# Nanobody design against a bacterial N-acetyltransferase domain-containing protein

Target sequence: MKSSKLKSLSRISTRSVYSGVAEVSIYIKQTERNKGIGKLLMSELIDLSEKNGFWTLQAGIFPENISSLKLHIKFGFREVGRREKLGKMNDQWRDDLLLERRSKLFN

Starting nanobody, with residues numbered sequentially along the chain: QVQLVESGGGLVQPGGRLRLSCAASGFTSDILLMQWYRQSPGTERELVAAILIRRGVTDYGDSVKGRFTISRDNAKTTVYLEMNSLKPEDTATYYCSALDIFRLYWGRGTQVTVSS

Predicted structure:
Amino acid sequence: MKSSKLKSLSRISTRSVYSGVAEVSIYIKQTERNKGIGKLLMSELIDLSEKNGFWTLQAGIFPENISSLKLHIKFGFREVGRREKLGKMNDQWRDDLLLERRSKLFN
Amino acid sequence: QVQLVESGGGLVQPGGRLRLSCAASGFTSDILLMQWYRQSPGTERELVAAILIRRGVTDYGDSVKGRFTISRDNAKTTVYLEMNSLKPEDTATYYCSALDIFRLYWGRGTQVTVSS
């Protein structure tokens, strides 16, 4: 079952060259009724990610999840690519949109 | 060691009130969000209330809106749940959770029983 449970950042690699790169996962309990708190949570997560030295955030989103896609784009994520049948859910293959946000605070 | 310790649960009559507390300790990263969940036997955990710790913005489950209030102390290490106009359907184990930048943590829970 798809969970509305909240997650934050997961490092993508233990290699030091990628130490500032993390994947973002954010779920809002009770579907999309509380989209306002989701925006504020994303804003806080980005701010704290930069405070903690993360120069790049990545997200993998199902193309069908329009609300999540719009939220990430609103906060400066760009679509990097579409990964064919990366996931499998309920015996159905699912494409994954890879999104990425490069912080402008790290040069 | 990260810990979330709930307290304040108990037995109360319908129409009564209780105040739950959740004390957070051992966090090395900033806490983004603290929440109260509840669970009755045979059901999935249900979100009761949430607070964005730094900004103080709150949200509530539909079944408790207008009756429950989440708040935080000045040090932002303890959150409270004020529960008013309690009903038998509010009977559950209440769990505190905290989301820091990396992980979601859970407390052990405190029992609330609303019965005559």

The structures and binding effects described here are model predictions, not experimental findings.

## Round 1

Is Leu52Lys with Leu99Thr a predicted upgrade over the starting design?

No, it's a large downgrade. In the starting nanobody, Leu52 in CDR2 rests on the target's helical Ile37, Leu40 and Leu41, while Leu99 in CDR3 touches target Leu6. The variant cannot be placed reliably on the target. A charged lysine seems ill suited to that hydrophobic patch, but either change could be responsible. The starting sequence remains the working design.

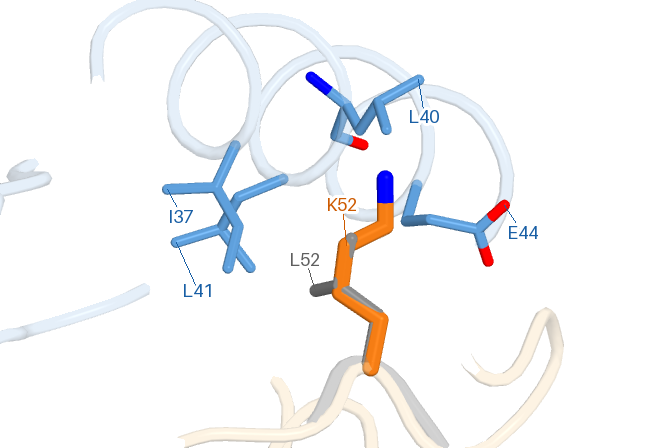
Leu52Lys is overlaid on the earlier pose near target Ile37, Leu40 and Leu41, with the old side chain gray, the new one orange and target residues blue. Dashes in these pictures mark polar contacts in a single prediction; the discussion ignores those that don't recur across predictions.

## Round 2

Is predicted binding preserved, improved or reduced following Gln35Val and Leu99Trp?

Greatly reduced, so neither is kept. CDR1 position 35 makes no lasting target contact as either residue. Trp99 reaches target Ser8 as well as Leu6, but the nanobody loses contacts from Leu32 to target Leu45 and from framework Tyr37 to target Lys29. The bulky ring may disturb the fit, or the valine may act indirectly.

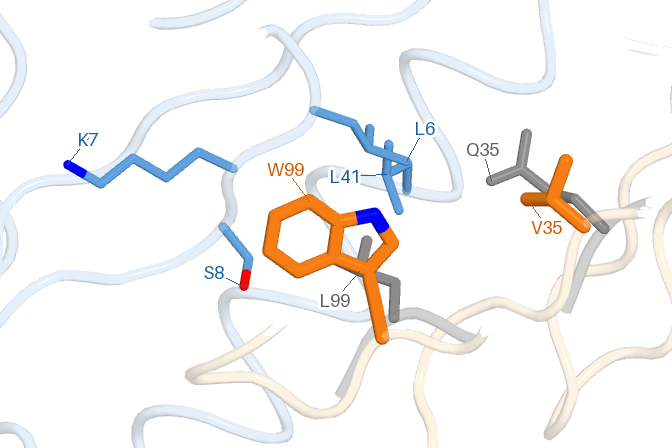
Leu99Trp and Gln35Val are shown with target Leu6, Lys7, Ser8 and Leu41.

## Round 3

Do Arg54His and Phe102Tyr improve predicted binding?

No, they're roughly neutral, and the working design stands. Arg54 in CDR2 forms salt bridges with target Glu44 and Asp47 and touches Leu48, whereas histidine only grazes Glu44. In CDR3, Tyr102 keeps the phenylalanine's contact with target Phe54, loses Leu9 and pairs its backbone with that of Ser8. Both changes may be tolerated, or one may offset the other.

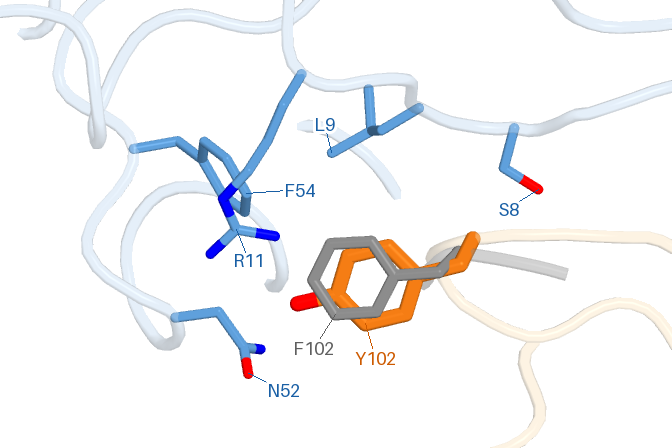
Phe102Tyr is shown with target Ser8, Leu9 and Phe54.

## Round 4

Is Phe102Lys an upgrade over the working design in the model?

No, it's a downgrade and is dropped. The phenylalanine lies against target Leu9 and Phe54, and its backbone hydrogen-bonds to Ser8. Lysine merely brushes target residues 7 to 9, and the nanobody's Leu32 and Arg55 lose contact with target Glu44. A flexible, charged chain is probably a poor substitute for a flat ring here.

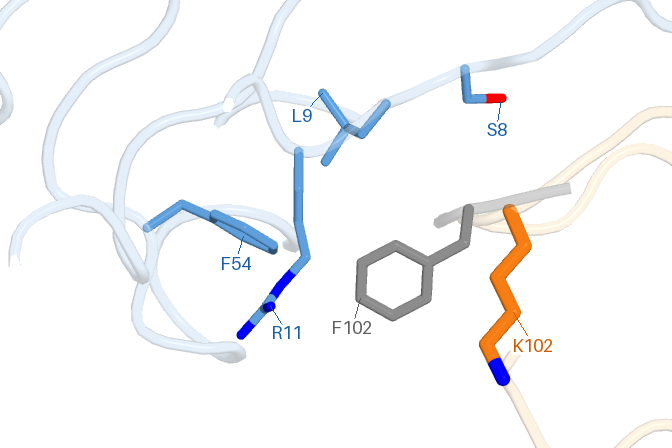
Phe102Lys is shown with target Ser8, Leu9 and Phe54.

## Round 5

Following Leu99Arg, is computed binding preserved, improved or reduced?

Improved. Where leucine simply touched target Leu6, arginine hydrogen-bonds to Ser8 and to the backbone of Lys5 and Lys7. The nanobody's Phe102 also gains a backbone pairing with target Ser8, although its Tyr37 lets go of target Lys29. Arginine's guanidinium group can donate several hydrogen bonds at once, which probably suits the exposed backbone near the target's N-terminus. Arg99 joins the working design.

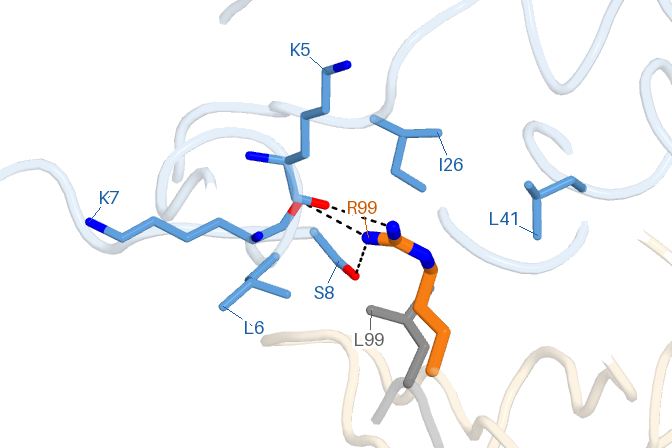
Leu99Arg is shown with target Lys5, Leu6, Lys7 and Ser8.

## Round 6

Do Ile101Leu and Phe102His improve modelled binding?

No, they make it worse and are set aside. Ile101 in CDR3 pairs its backbone with target Leu9 and sits against Leu45, Leu48 and Asn52. The variant binds in a different pose, with Leu101 touching only target Ser8 and Leu45. His102 bonds to the backbone of target Ser25, abandoning Ser8 and Phe54. Losing both backbone pairings may explain the decline, but this round cannot separate the two changes.

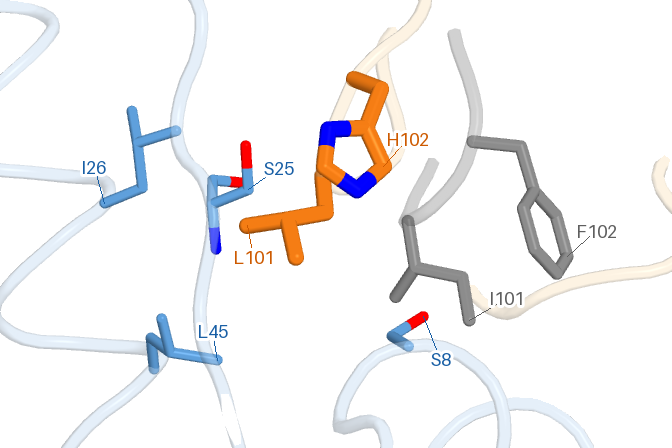
Ile101Leu and Phe102His are shown near target Ser8, Ser25 and Leu45, with the old binder overlaid on the new pose.

## Round 7

Is Leu33Ile with Ile101Leu expected to be an upgrade?

Yes, it's an upgrade, and both changes enter the working design. CDR1 position 33 touches target Leu41 before and after. Leu101 retains the backbone pairing with target Leu9 and the contacts with Leu48 and Asn52, while trading Leu45 for Leu9, Ser49 and Phe54.

Leucine branches farther from the backbone than isoleucine and may fit this hollow better, though Ile33 could share the credit. The result also points toward His102 as the likelier problem in round 6.

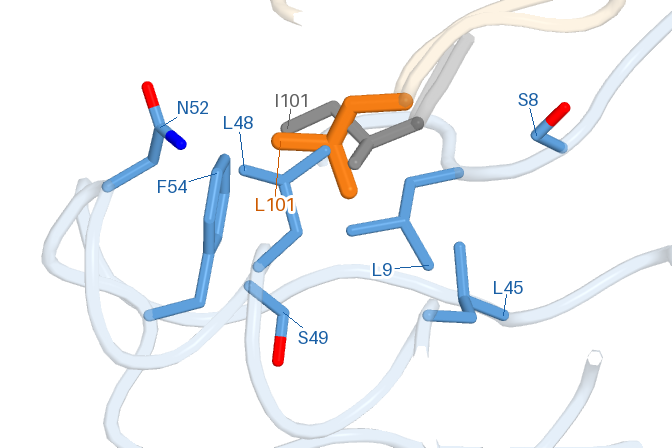
Ile101Leu is shown with target Leu9, Leu48, Ser49, Asn52 and Phe54.

## Round 8

Do Arg99Leu and Phe102Leu leave predicted binding preserved, improved or reduced?

Sharply reduced, and the pair is discarded. Arg99, which in the working design also touches target Ile26, gives way to a leucine that contacts only Ser8 and has no side-chain hydrogen-bond donors. Leu102 skims target Ser8 and Leu9, without the backbone pairing or the Phe54 contact. Both losses plausibly contribute.

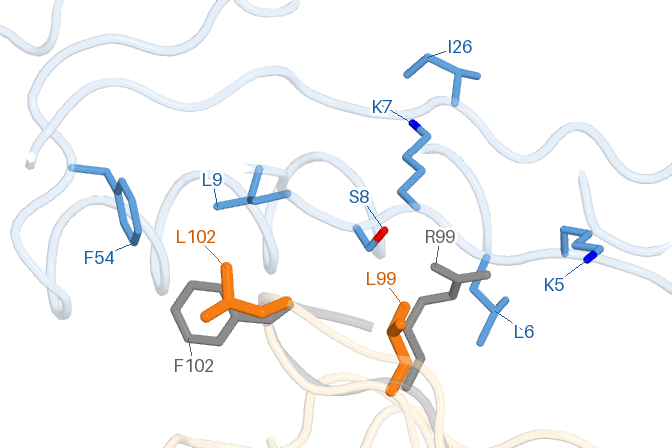
Arg99Leu and Phe102Leu are shown with target Lys5, Lys7, Ser8, Leu9 and Phe54.

## Round 9

Does Arg99Lys improve binding in the model?

No, it makes it far worse, so arginine stays. Lysine retains the positive charge and touches target Ser8, but the hydrogen bonds to Lys5, Lys7 and Ser8 disappear, along with the Ile26 contact. The site apparently depends on the reach and spread of arginine's donors, which charge alone cannot replace.

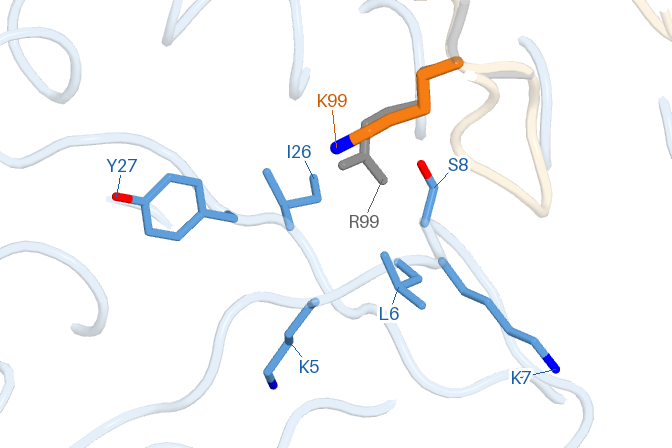
Arg99Lys is shown with target Lys5, Lys7, Ser8 and Ile26.

## Round 10

Is Asp30Ile a predicted upgrade over the working design?

No, it's a steep downgrade and is not kept. Asp30 in CDR1 touches target Leu48 and forms a salt bridge with Lys51. Isoleucine preserves only the Leu48 contact, and the nanobody's Arg99 also loses its bond to target Lys5. The charge pair probably helps hold the nanobody against this end of the helix.

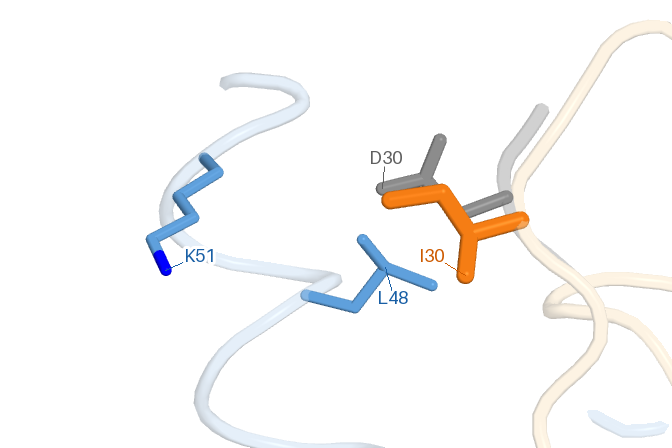
Asp30Ile is shown with target Leu48 and Lys51.

## Round 11

Is modelled binding preserved, improved or reduced after Leu101Arg?

Greatly reduced, so leucine stays. Leu101 nestles among target Leu9, Leu48, Ser49, Asn52 and Phe54, while the arginine variant has no dependable pose. This largely nonpolar hollow likely cannot accommodate a long, charged side chain.

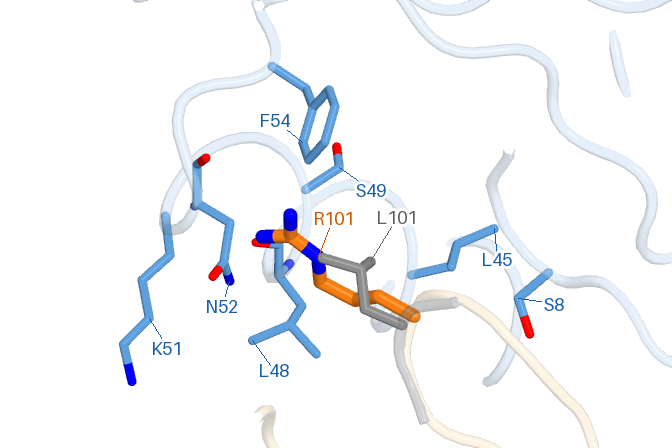
Leu101Arg is overlaid on the earlier pose near target Leu48, Ser49, Asn52 and Phe54.

## Round 12

Does Phe102Ile improve computed binding?

No, it makes it much worse and is dropped. Isoleucine still touches target Leu9 but loses Phe54 and the Ser8 backbone pairing. The pose shifts, and the nanobody's Arg99 releases the backbone of target Lys5 and Lys7. A new hydrogen bond from nanobody Asp59 to target Asn34 does not compensate. Hydrophobicity alone seems insufficient at position 102, where a six-membered aromatic ring has fared best.

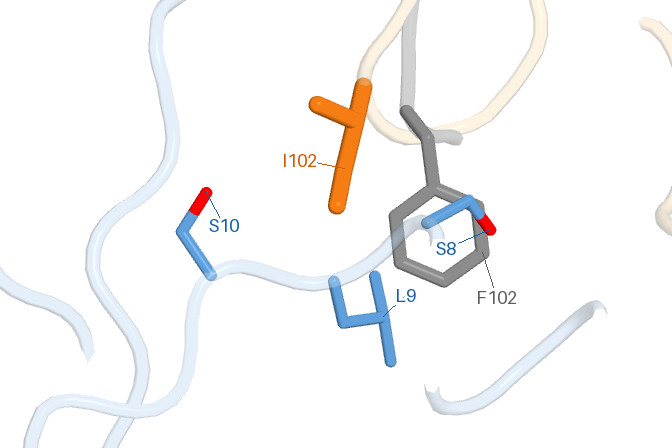
Phe102Ile is shown near target Ser8, Leu9 and Ser10, with the old binder overlaid on the new pose.

## Round 13

Is Arg99Leu with Leu101Arg an upgrade in predicted binding?

No, it's a large downgrade, and the working design is unchanged. Swapping the two residues preserves overall charge, but removes the hydrogen-bond donors from position 99 and the nonpolar side chain from position 101. No reliable pose emerges, as with Leu101Arg alone. Where the arginine sits appears to matter more than its presence in the loop.

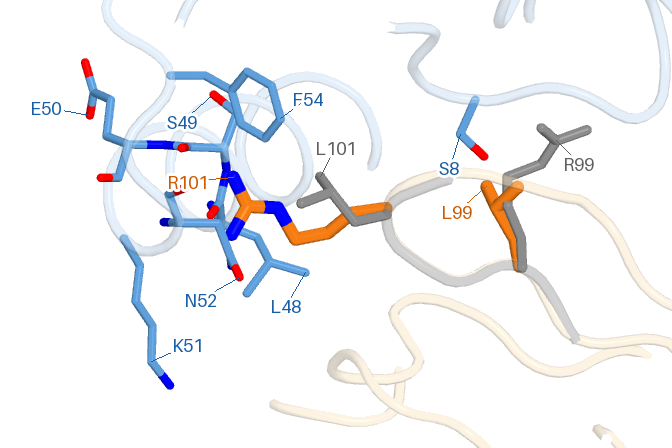
Leu101Arg and Arg99Leu are overlaid on the earlier pose near target Ser8, Leu48, Asn52 and Phe54.

## Round 14

With Asp100Asn and Phe102Pro, is predicted binding preserved, improved or reduced?

Heavily reduced, and neither is retained. In the working design, both CDR3 residues hydrogen-bond to target Ser8 through their backbones. The variant takes another pose, in which neither holds a consistent target contact. Proline lacks both a backbone NH and an aromatic ring, making it a plausible cause, though the asparagine's effect is not isolated.

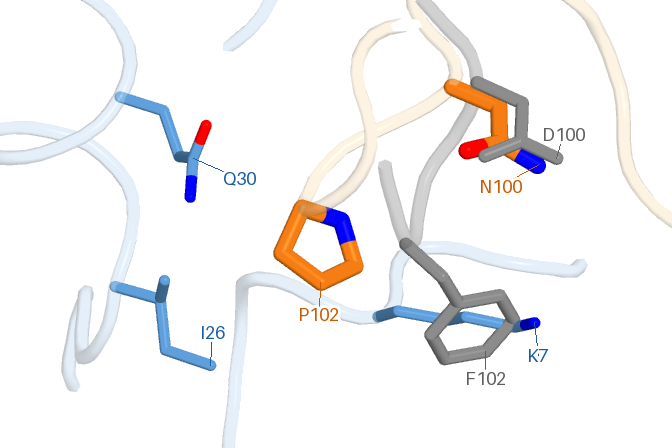
Phe102Pro and Asp100Asn are shown near target Lys7, Ile26 and Gln30, with the old binder overlaid on the new pose.

## Round 15

Does Arg99Leu alone improve modelled binding?

No, it makes it worse, so Arg99 remains. Leucine only grazes target Leu6 and Ser8, and arginine's hydrogen bonds are gone. The nanobody's Phe102 still bonds to target Ser8, but no longer backbone to backbone. The decline is smaller than in round 8, suggesting that Phe102Leu did additional harm there. The contacts do not explain why lysine at position 99 costs more than leucine.

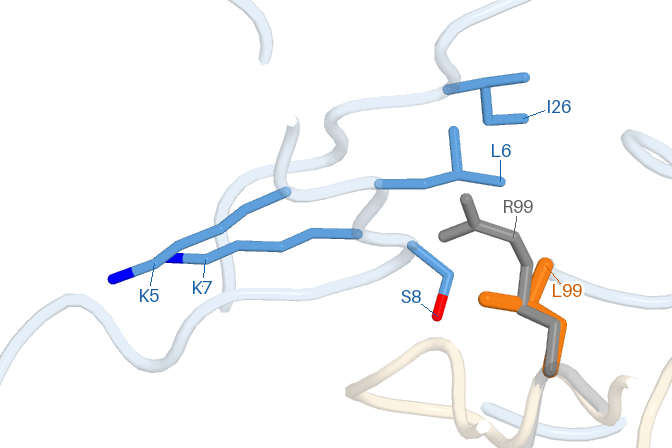
Arg99Leu is shown with target Lys5, Leu6, Lys7 and Ser8.

## Round 16

Is Leu32Trp with Leu52Trp a computed upgrade?

No, it's a major downgrade and is not carried forward. In CDR1, Trp32 keeps the leucine's contacts with target Glu44, Leu45 and Leu48 and adds Leu41. However, both Trp52 and Ile33 of the nanobody lose touch with that same Leu41. A new salt bridge from nanobody Asp62 to target Arg33 does not offset the decline. Two large rings may crowd a helix face that leucines already fit.

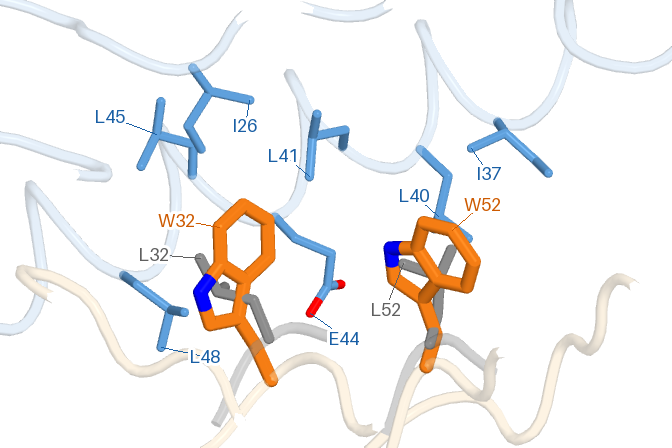
Leu32Trp and Leu52Trp are shown with target Ile37, Leu40, Leu41, Glu44, Leu45 and Leu48.

## Round 17

Is binding expected to be preserved, improved or reduced following Leu52Lys and Arg103Tyr?

Greatly reduced, so both are dropped. In the working design, Leu52 covers target Ile37, Leu40 and Leu41, whereas Arg103 in CDR3 only brushes target residues 6 to 8. The variant yields no trustworthy pose. Lys52 is shared with the similar result in round 1, making charge on this hydrophobic patch the likelier cause, although it is never tested alone.

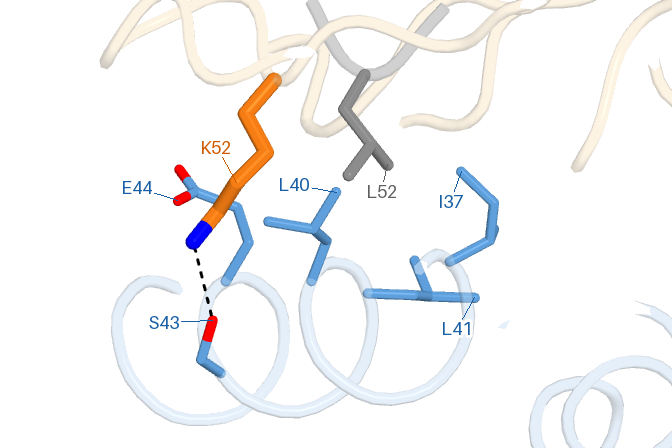
Leu52Lys is shown with target Ile37, Leu40, Leu41 and Glu44.

## The final design

The best design overall comes from round 7 and carries Leu33Ile, Leu99Arg and Ile101Leu. It is predicted to bind far better than the starting nanobody, with a confidently modelled interface.

Final sequence: QVQLVESGGGLVQPGGRLRLSCAASGFTSDILIMQWYRQSPGTERELVAAILIRRGVTDYGDSVKGRFTISRDNAKTTVYLEMNSLKPEDTATYYCSARDLFRLYWGRGTQVTVSS

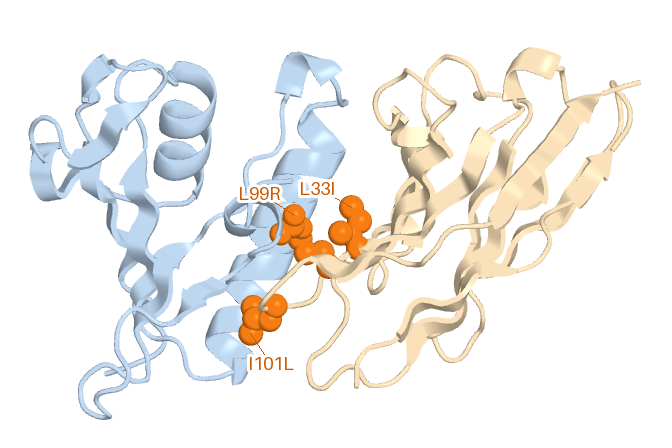
The final complex is shown with the target pale blue, the nanobody pale orange and the side chains that differ from the start as orange spheres.

## What does this target want from a binder?

Near the target's N-terminus, the predictions favor hydrogen bonding from CDR3. Arginine at nanobody position 99 bonds to target Lys5, Lys7 and Ser8, while the backbones of Leu101, Phe102 and Leu104 pair with target Leu9, Ser8 and Leu6, respectively. Position 101 favors a leucine-sized nonpolar side chain. Position 102 favors phenylalanine against target Leu9 and Phe54, with tyrosine possibly tolerated.

Along the target's helix from Ile37 to Leu48, the predictions favor medium-sized aliphatic residues at nanobody positions 32, 33 and 52. Beside that patch, nanobody Asp30 pairs with target Lys51 and appears important. The nanobody's Arg54 and Arg55 pair with target Glu44, though Arg54 may be replaceable.

The predictions argue against lysine or leucine at position 99, positive charge at 101 and probably 52, nonaromatic residues at 102, loss of the acid at 30, and tryptophans together at 32 and 52.